Designing an antibody Fv against a bacterial SRPBCC domain-containing protein

The target is a bacterial SRPBCC domain-containing protein: MFAAIATPKGLDAWWTMHSSGAAQTDAVWQLGFGPEYNWHATITICEPNRAIEWTLTDAMEDWLQTRVGFRLAEAEGVTTVEFYHRGWAEPSKHFCISSYCWATYLRLLKRYVERGEVVSYTARDEA

The starting antibody Fv, numbered sequentially along each chain, is: VH: EVQLVQSGAEVKKPGASVKVSCKASGYTFTNFYIHWVRQAPGQGLEWMGRILKGNSNTNYAQKFQGRVTMTRDTSISTAYMELSRLRSDDTAVYYCARGNLQYWGQGTLVTVSS VL: QSVLTQPPSVSEAPRQRVTISCSGSSSNIGGVSVHWYQQLPGKAPKLLIYYNDEQAAGVSDRFSGSKSGTSASLAISGLQSEDEADYYCAAQDYKTYSIVFGGGTKLTVL

The predicted pose of the binder on its target:
């Protein structure tokens, strides 16, 4: 699970088209979503196998300085994955659309981690 | 389709300023950076800076800091690049480009001569 | 001042293959993705390759990109006279968001 959310190969399997970076606090990441979207984020939390958080430093305006993160907890052979995207200035229309998109991508993450399925980038947005 | 249409060629004297416009088509114009890249005759490409929305979302190349101002007027889908205190070595074709340099304008030749 | 180094020119016969190199350092190509642009005479640049090896829309599969360590390459197979152009690599500095271009490579098809 942690590799799927904390490595470029992992993110590229369910979320980004292309990414680069290291899972280290203060590391800068490239988050690419196609030829027009080359965003950047800084790792603000990294606890190996337990938590990772990006702060968006270069993105569309309402994503700037928002935080995307995961926390993992394991109990009785079950891993619980908590996801959040916090720090929005207001609950805009784009906030609602992004929340819907996250549900779709998190399902792709589950398919990747549990079955090794990689849906091609262009097919991921089937909504 | 995405199109970027720039203002026409300009001839300026040293010490003057120039303001080049770049009109973008497309519904999501404000969601993309507009970059400015110049090319002197016979030379390579040189990035000048970018703007997302208003002056608070700009990044300028250090070489142009203090001489360049990038702005946008969202009501007419137009970005602007103004370069002040012009010198003869500012003679170049100035391009605007959208996104991560995927769509480019046709270029605007600015000639600085006395 | 380019920190990305390209050969000033390359040439090759029609239908052959040519490669164009782009050399950098661990602080640029080593840590970021590389994009490639074609500029035909008198025209604006056109995106060919992004994210090291992804072809832009409408770009022939004769164009391919690769990256290894601090170096990147653009390969053009099946050379045609219309491929005569200047080719630029580019990388973005994540701290300043500045884009750095290589010096450009002029391709001549013999």
């Amino acid at each position: 699970m942690f590799a799927a959310i904390a490595t470029p190969k992992g993110l590229d399997a369910w979320w980004t088209m292309h990414s680069s970076g290291a899972a280290q606090t203060d590391a800068v990441w490239q988050l690419g979503f196609g030829p027009e979207y080359n965003w950047h984020a800084t790792i603000t939390i990294c606890e190996p196998n337990r938590a990772i958080e990006w702060t968006l430093t270069d993105a569309m305006e309402d994503w700037l300085q928002t935080r995307v993160g995961f926390r993992l907890a394991e109990a009785e052979g079950v891993t619980t994955v908590e996801f959040y995207h916090r720090g929005w200035a207001e609950p805009s229309k784009h906030f609602c659309i992004s929340s819907y998109c996250w549900a779709t991508y998190l399902r792709l993450l589950k398919r990747y981690v549990e079955r090794g399925e990689v849906v091609s980038y262009t097919a991921r947005d089937e909504a | 389709e995405v199109q970027l249409v720039q203002s026409g060629a300009e001839v300026k004297k040293p010490g003057a300023s120039v303001k080049v416009s770049c009109k973008a088509s497309g519904y999501t114009f404000t969601n993309f950076y507009i970059h400015w890249v110049r090319q002197a005759p016979g030379q390579g490409l040189e990035w000048m800076g970018r703007i997302l929305k208003g002056n608070s979302n700009t990044n300028y190349a250090q070489k142009f800091q203090g001489r360049v101002t990038m702005t946008r007027d969202t009501s007419i889908s137009t970005a602007y690049m103004e370069l002040s205190r012009l010198r003869s070595d500012d003679t170049a074709v100035y391009y605007c480009a959208r996104g991560n340099l995927q769509y480019w304008g046709q270029g605007t030749l600015v000639t600085v001569s006395s | 001042q380019s920190v990305l180094t390209q050969p000033p020119s390359v040439s090759e016969a029609p239908r052959q293959r040519v490669t164009i190199s782009c050399s950098g350092s661990s602080s640029n190509i080593g840590g970021v993705s590389v994009h490639w642009y074609q500029q035909l005479p008198g025209k604006a640049p056109k995106l060919l390759i992004y994210y090291n090896d992804e072809q832009a829309a409408g770009v022939s599969d004769r164009f391919s990109g690769s990256k290894s360590g601090t170096s990147a390459s653009l390969a053009i197979s099946g050379l045609q006279s219309e491929d005569e152009a200047d080719y630029y690599c580019a990388a973005q500095d994540y701290k300043t968001y500045s884009i750095v271009f290589g010096g450009g490579t002029k391709l001549t098809v013999l």

All structures and binding outcomes here are computed predictions, not measurements.

The first design is H:R98L/H:N100A/L:S33W, where H: and L: mark the binder's heavy and light chains; target residues take no prefix. H:Arg98 forms a salt bridge with Glu36, H:Asn100 rests against Asn38, and L:Ser33 touches His18 and hydrogen-bonds to Gln30. When it comes to these swaps, predicted binding gets worse. The model finds no reliable pose, so the blame cannot be divided, and the starting Fv remains the working design.

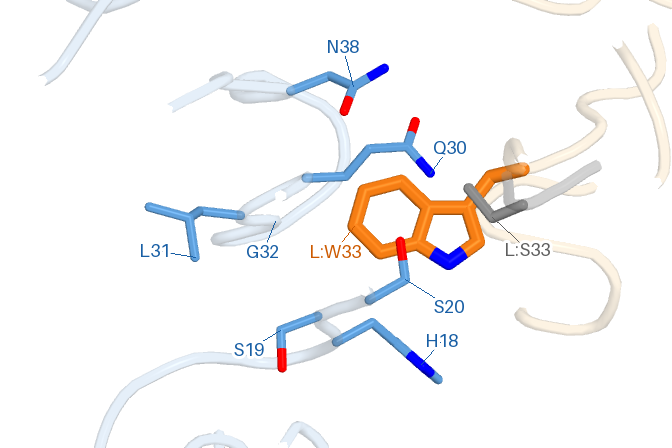
L:S33W is shown with His18, Gln30 and Asn38, with the old side chain in gray, the new one in orange and target residues in blue. Throughout, dashed lines are the polar contacts of just the one model drawn; only those that persist from model to model count as bonds in the text.

Next comes H:Q102L/L:Y51Q/L:Y97T. H:Gln102 lies against Pro35 and Glu36, L:Tyr51 hydrogen-bonds to the backbone of Phe33, Gly34 and Tyr37, and L:Tyr97 contacts His40, Thr57 and Asp58. The model suggests that these swaps leave affinity lower than before. The new contacts are uncertain, though losing two well-connected rings is a plausible cause.

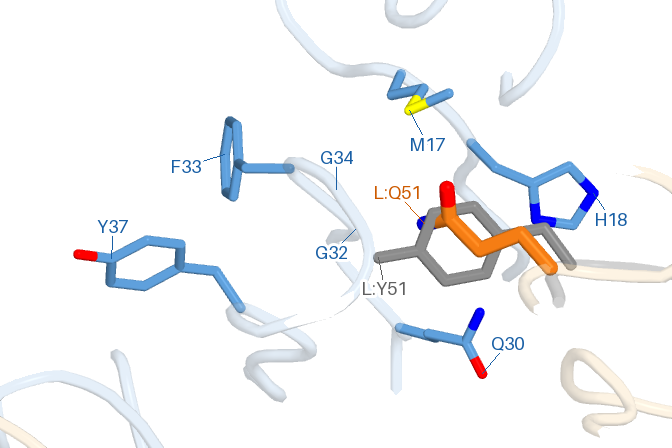
L:Y51Q is shown with target Met17, His18, Phe33, Gly34 and Tyr37.

H:Y33L/H:Q102I/L:Y50L replaces the same glutamine, along with H:Tyr33, which hydrogen-bonds to Asp58, and framework residue L:Tyr50, which covers Met17, Gly34 and Pro35. Within the binder, this change decreases predicted affinity. No convincing complex emerges; the leucines may be unable to stand in for the larger tyrosines.

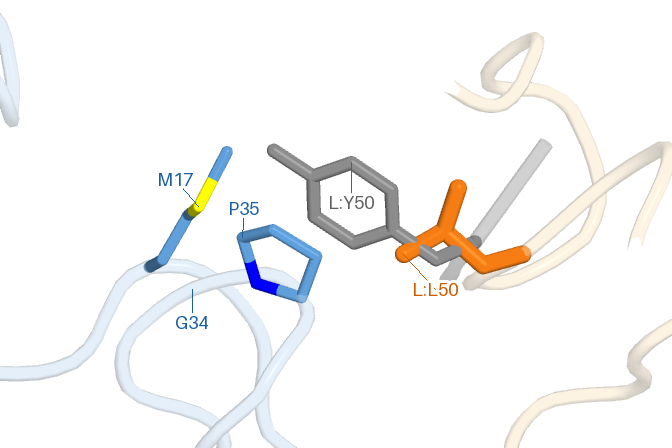
L:Y50L is shown with target Met17, Gly34 and Pro35.

H:Y33L/H:L52Y/H:Q102I repeats two of those swaps and alters H:Leu52, which sits against Met60 and Glu61. The combination appears detrimental to modelled binding. Again the pose is unresolved. Suspicion falls on the two shared swaps, but neither is tested alone.

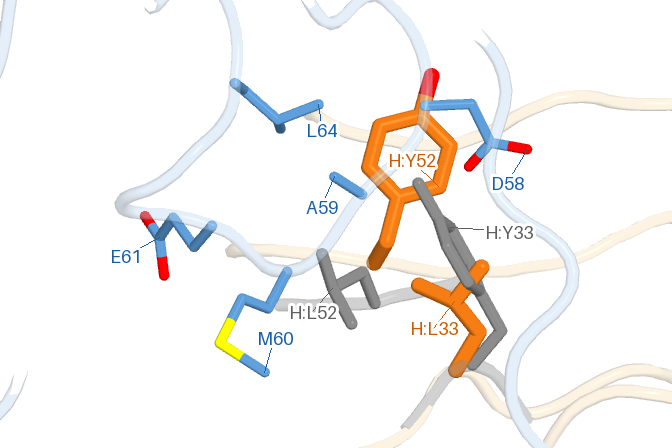
H:L52Y and H:Y33L are laid onto the earlier pose beside target Asp58, Met60 and Glu61.

H:Q102V changes only the CDR-H3 glutamine lying against Pro35 and Glu36. Per the calculation, it appears to boost binding. Valine keeps both contacts, and its compact nonpolar surface probably suits the proline ring better than an amide does. Leucine and isoleucine came with other swaps, so their fit here is unknown. H:Q102V enters the working design.

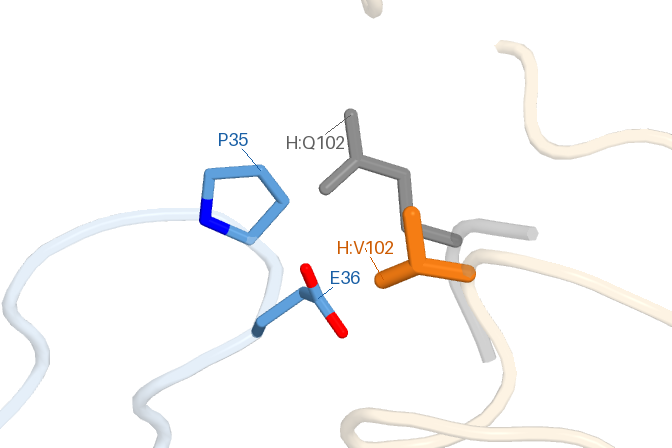
H:Q102V is shown with target Pro35 and Glu36.

H:F32L replaces a CDR-H1 ring that touches Glu36 and Tyr37. For this variant, the predicted strength of binding persists at about the same level. Leucine reaches the same two residues, suggesting that this packing does not require an aromatic ring. The working design keeps phenylalanine.

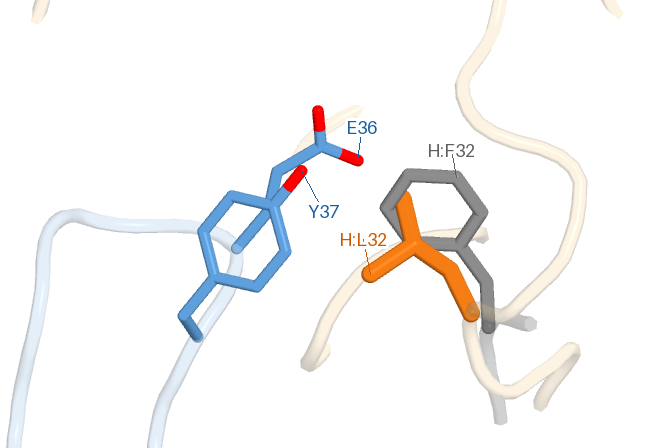
H:F32L is shown with target Glu36 and Tyr37.

L:S33E alters the CDR-L1 serine that touches His18 and bonds to Gln30 through both backbone and side chain. Now, with this swap, predicted binding gets much worse. The model cannot place the binder with confidence. Since the tryptophan-containing design also lost ground, the site may have room only for a small residue.

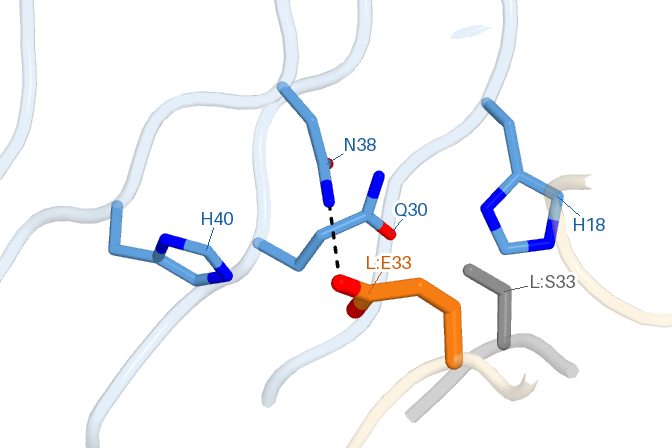
L:S33E is shown with target His18, Gln30, Asn38 and His40.

H:Y33W/H:R98S changes the tyrosine bonded to Asp58 and the arginine paired with Glu36. The model suggests that affinity stays about where it was. Tryptophan hydrogen-bonds to Asp58 and the Ala59 backbone, while serine makes no lasting contact. Elsewhere, H:Asn100 gains a bond to the Pro35 backbone and H:Tyr103 one to Glu36, but L:Gln92 loses its bond to Asn38. Gains and losses seem to cancel, and neither swap is kept.

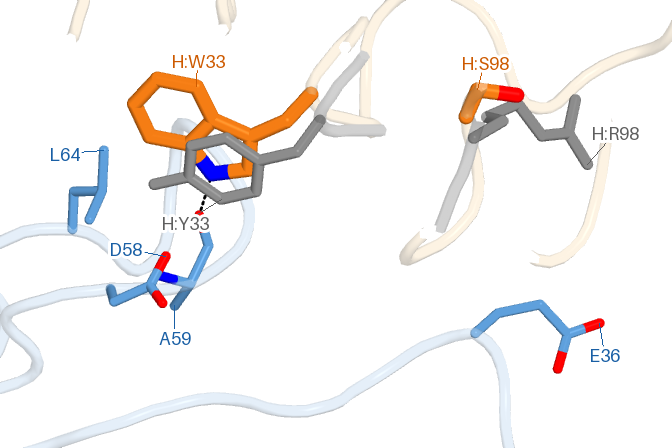
H:Y33W/H:R98S is shown with target Glu36, Asp58, Ala59 and Leu64.

H:R98W/L:V32F/L:Y94V replaces that arginine again, together with L:Val32, which only grazes Ser20 and Gln30, and L:Tyr94, which leans on Val28. This change increases the binder's predicted affinity. L:Phe32 now spreads across Val28, Gln30 and His40, whereas H:Trp98 has no stable contact and L:Val94 just brushes Val28. The H:Asn100 and H:Tyr103 bonds seen in the previous design reappear, and L:Tyr51 reaches Asn38. The phenylalanine plausibly fills unused space, although its share is not isolated. All three swaps join the working design.

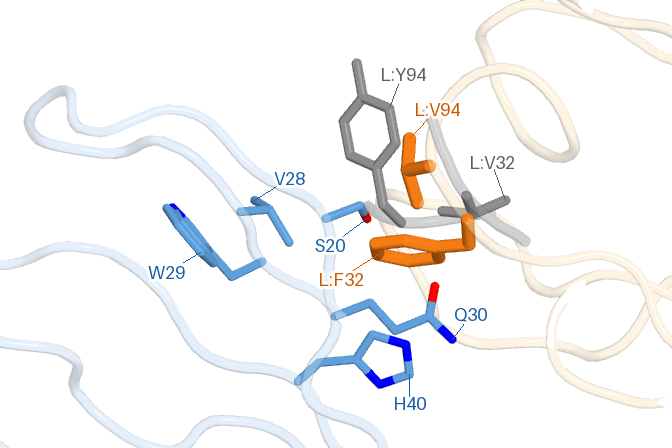
L:V32F and L:Y94V are shown with target Ser20, Val28, Gln30 and His40.

L:Q92L replaces the CDR-L3 glutamine that hydrogen-bonds to Asn38. The swap appears highly detrimental to predicted binding, and no dependable pose remains. Leucine is similar in size but has no amide, so the polar contact probably matters.

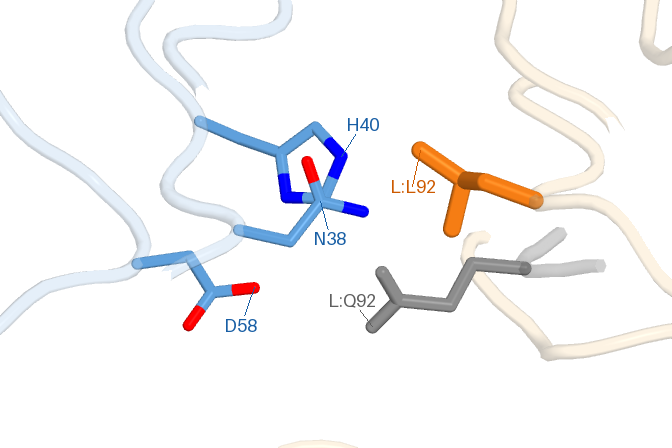
L:Q92L is shown with target Asn38, His40 and Asp58.

In H:N57T/H:G99I/L:Y97R, the old heavy-chain residues scarcely reach the target, H:Asn57 near Glu61 and Leu64 and H:Gly99 near Pro35 and Glu36. L:Tyr97 lies across Val28, His40, Thr57 and Asp58 and bonds to Thr57. Per the calculation, the trio appears to compromise binding. Isoleucine meets Glu36, but threonine and arginine find no steady partner. H:Tyr27 gains contact with Glu36 as H:Phe32 and H:Tyr103 lose packing there, and L:Gln92 lets go of Asn38. The missing tyrosine is one likely cost.

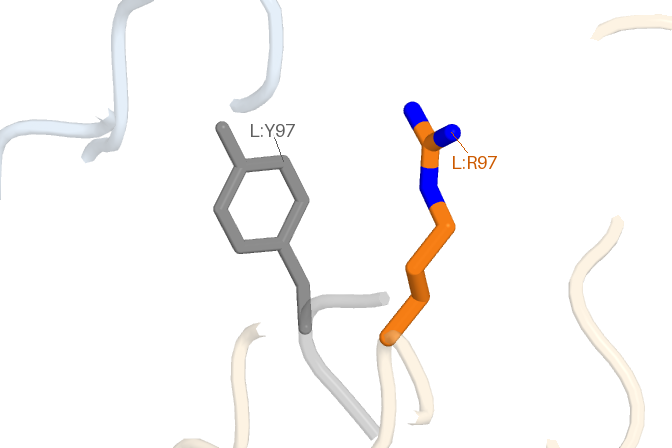
L:Y97R is shown with the old binder laid onto the new pose and no target residue near enough to draw.

H:F29D/H:K53S/L:Y51L alters H:Phe29, which skims Tyr37, H:Lys53, which rests on Glu61, and L:Tyr51, with its bonds to the target backbone. For this variant, the expected strength of binding shrinks sharply. There is no trustworthy pose to inspect, but a leucine side chain cannot make those bonds, and a charge replacing H:Phe29 might also disturb CDR-H1.

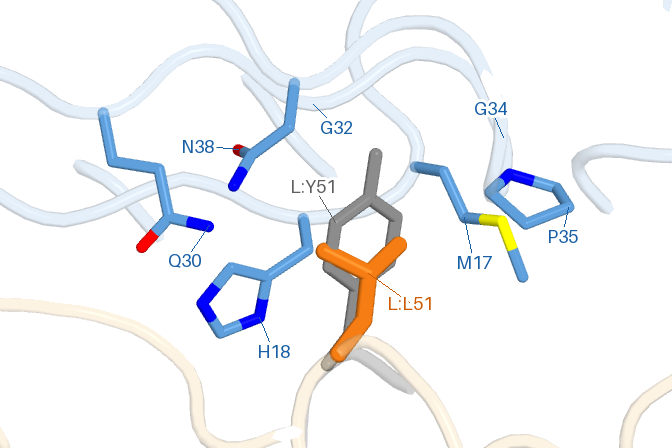
L:Y51L is laid onto the earlier pose beside target Met17, His18, Gly34 and Asn38.

L:F32Y/L:Q92L/L:Y97K changes the ring over Val28, Gln30 and His40, the glutamine bonded to Asn38, and the tyrosine bonded to Thr57. When it comes to this set, computed binding gets worse. L:Tyr32 touches Val28 and bonds to its backbone but gives up the other two contacts. L:Leu92 settles against His40, and L:Lys97 holds nothing consistently. H:Tyr33 gains packing on Asp58, apparently too little to offset the light-chain losses.

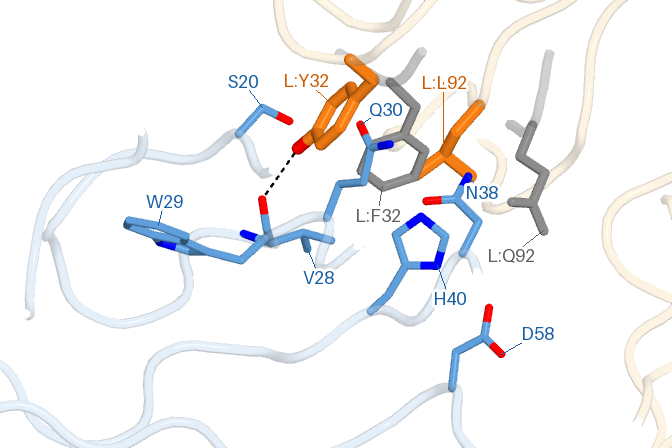
L:F32Y and L:Q92L are shown with target Val28, Gln30, Asn38 and His40.

H:N100L/L:F32Q/L:N52Y replaces the same ring, plus H:Asn100, which bonds to the Pro35 backbone and touches Glu36, and L:Asn52, on the fringe of His18. The model suggests that affinity ends up far lower than before. With no clear pose, we can only infer that giving up both ring packing and a hydrogen bond is costly.

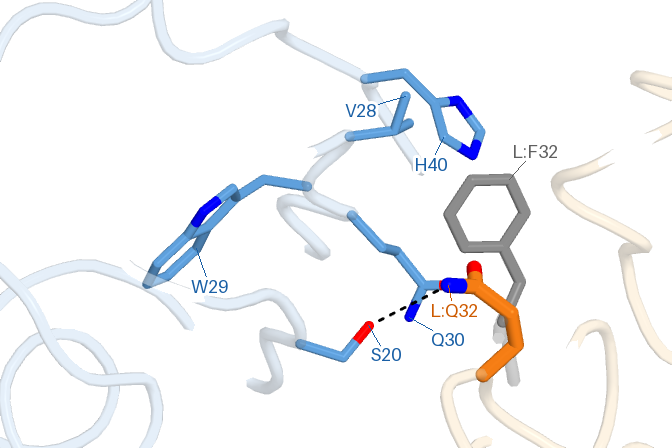
L:F32Q is shown with target Val28, Gln30 and His40.

H:Y33W/L:F32L/L:Y97P changes H:Tyr33, by now only loosely touching Asp58, Ala59 and Leu64, and both light-chain rings that contact Val28 and His40. Within the binder, these swaps decrease predicted affinity. Tryptophan again bonds to Asp58 and the Ala59 backbone, and L:Gln92 gains packing on His40. However, leucine retains only His40 and proline has no persistent contact, so lost aromatic coverage probably outweighs the gains.

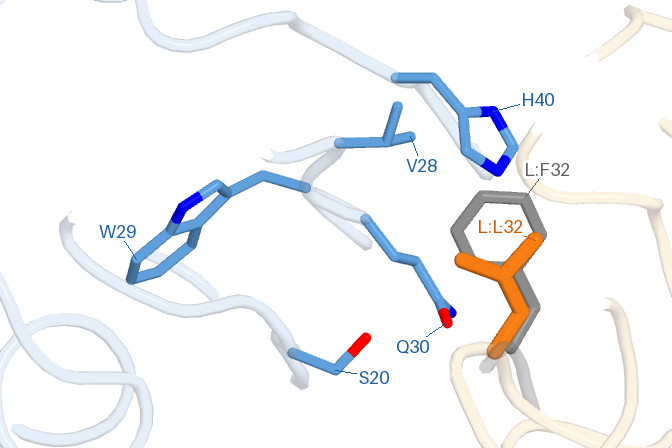
L:F32L is shown with target Val28, Gln30 and His40.

H:N31M/H:F32Y alters two CDR-H1 neighbors, H:Asn31 against Met60 and H:Phe32 against Glu36 and Tyr37. The pair appears beneficial to predicted binding. Methionine stays on Met60, while tyrosine contacts Tyr37, Trp39, Ala59 and Met60 and hydrogen-bonds to the Asn38 backbone. H:Trp98 now lies against Glu36 and Tyr37, and H:Asn100 forms a backbone-to-backbone bond with Glu36. The added hydroxyl may anchor the ring while methionine offers Met60 a nonpolar partner, but their effects cannot be separated. Both enter the working design.

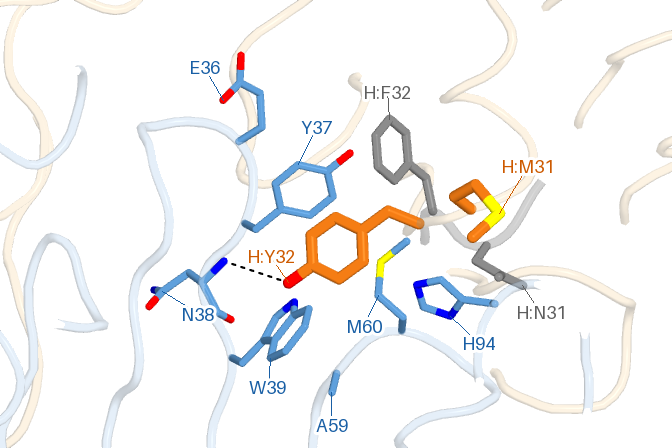
H:N31M/H:F32Y is shown with target Tyr37, Asn38, Trp39, Ala59 and Met60.

L:Y51L, on its own, replaces the CDR-L2 tyrosine that touches Met17, His18, Gly32, Gly34 and Asn38 and bonds to the backbone of Phe33, Gly34 and Tyr37. Per the calculation, it appears to compromise binding severely. Leucine keeps only Met17 and His18. Although L:Tyr50 picks up Gly34, H:Met31, H:Asn100 and L:Ser33 each lose packing. The tyrosine's reach and hydroxyl therefore seem to help seat both chains, and the swap is not kept.

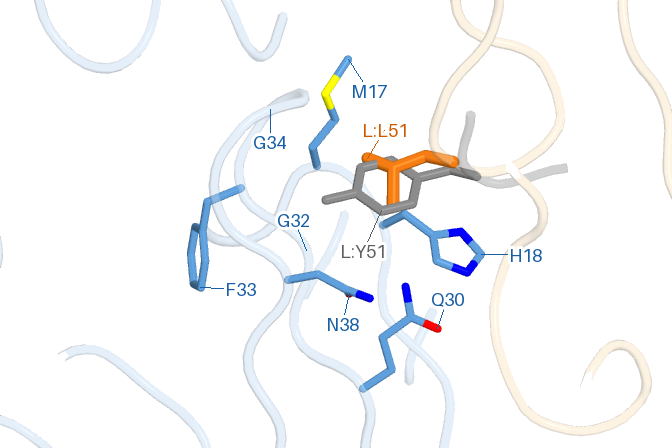
L:Y51L is shown with target Met17, His18, Gly32, Phe33, Gly34 and Asn38.

The best design carries H:N31M/H:F32Y/H:R98W/H:Q102V/L:V32F/L:Y94V. It is predicted to bind far better than the starting Fv, with moderate confidence in its modelled interface. Its sequence is: VH: EVQLVQSGAEVKKPGASVKVSCKASGYTFTMYYIHWVRQAPGQGLEWMGRILKGNSNTNYAQKFQGRVTMTRDTSISTAYMELSRLRSDDTAVYYCAWGNLVYWGQGTLVTVSS VL: QSVLTQPPSVSEAPRQRVTISCSGSSSNIGGFSVHWYQQLPGKAPKLLIYYNDEQAAGVSDRFSGSKSGTSASLAISGLQSEDEADYYCAAQDVKTYSIVFGGGTKLTVL

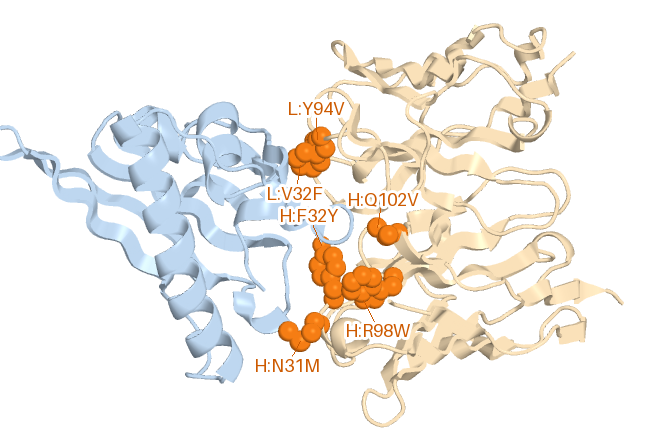
The final complex has the target in pale blue, the binder in pale orange and side chains that differ from the start as orange spheres.

For this target, the predictions favor a binder that grips the stretch from Gly32 to Asn38 with both chains. Single swaps give the firmest guidance: tyrosine at L:51 to bond with the backbone, glutamine at L:92 to bond with Asn38, a small serine at L:33 beside Gln30, and a compact valine at H:102 against Pro35.

Combined swaps point, less firmly, to phenylalanine at L:32 and tyrosine at L:97 over Val28 and His40, and to methionine at H:31 with tyrosine at H:32 near Met60. H:Arg50 retains its salt bridge with Asp58 but is untested, whereas the bridge from H:98 to Glu36 seems dispensable. The predictions disfavor a bulky or acidic residue at L:33, leucine in place of the hydrogen-bonding side chains at L:51 and L:92, and combinations that strip the rings from L:32 or L:97.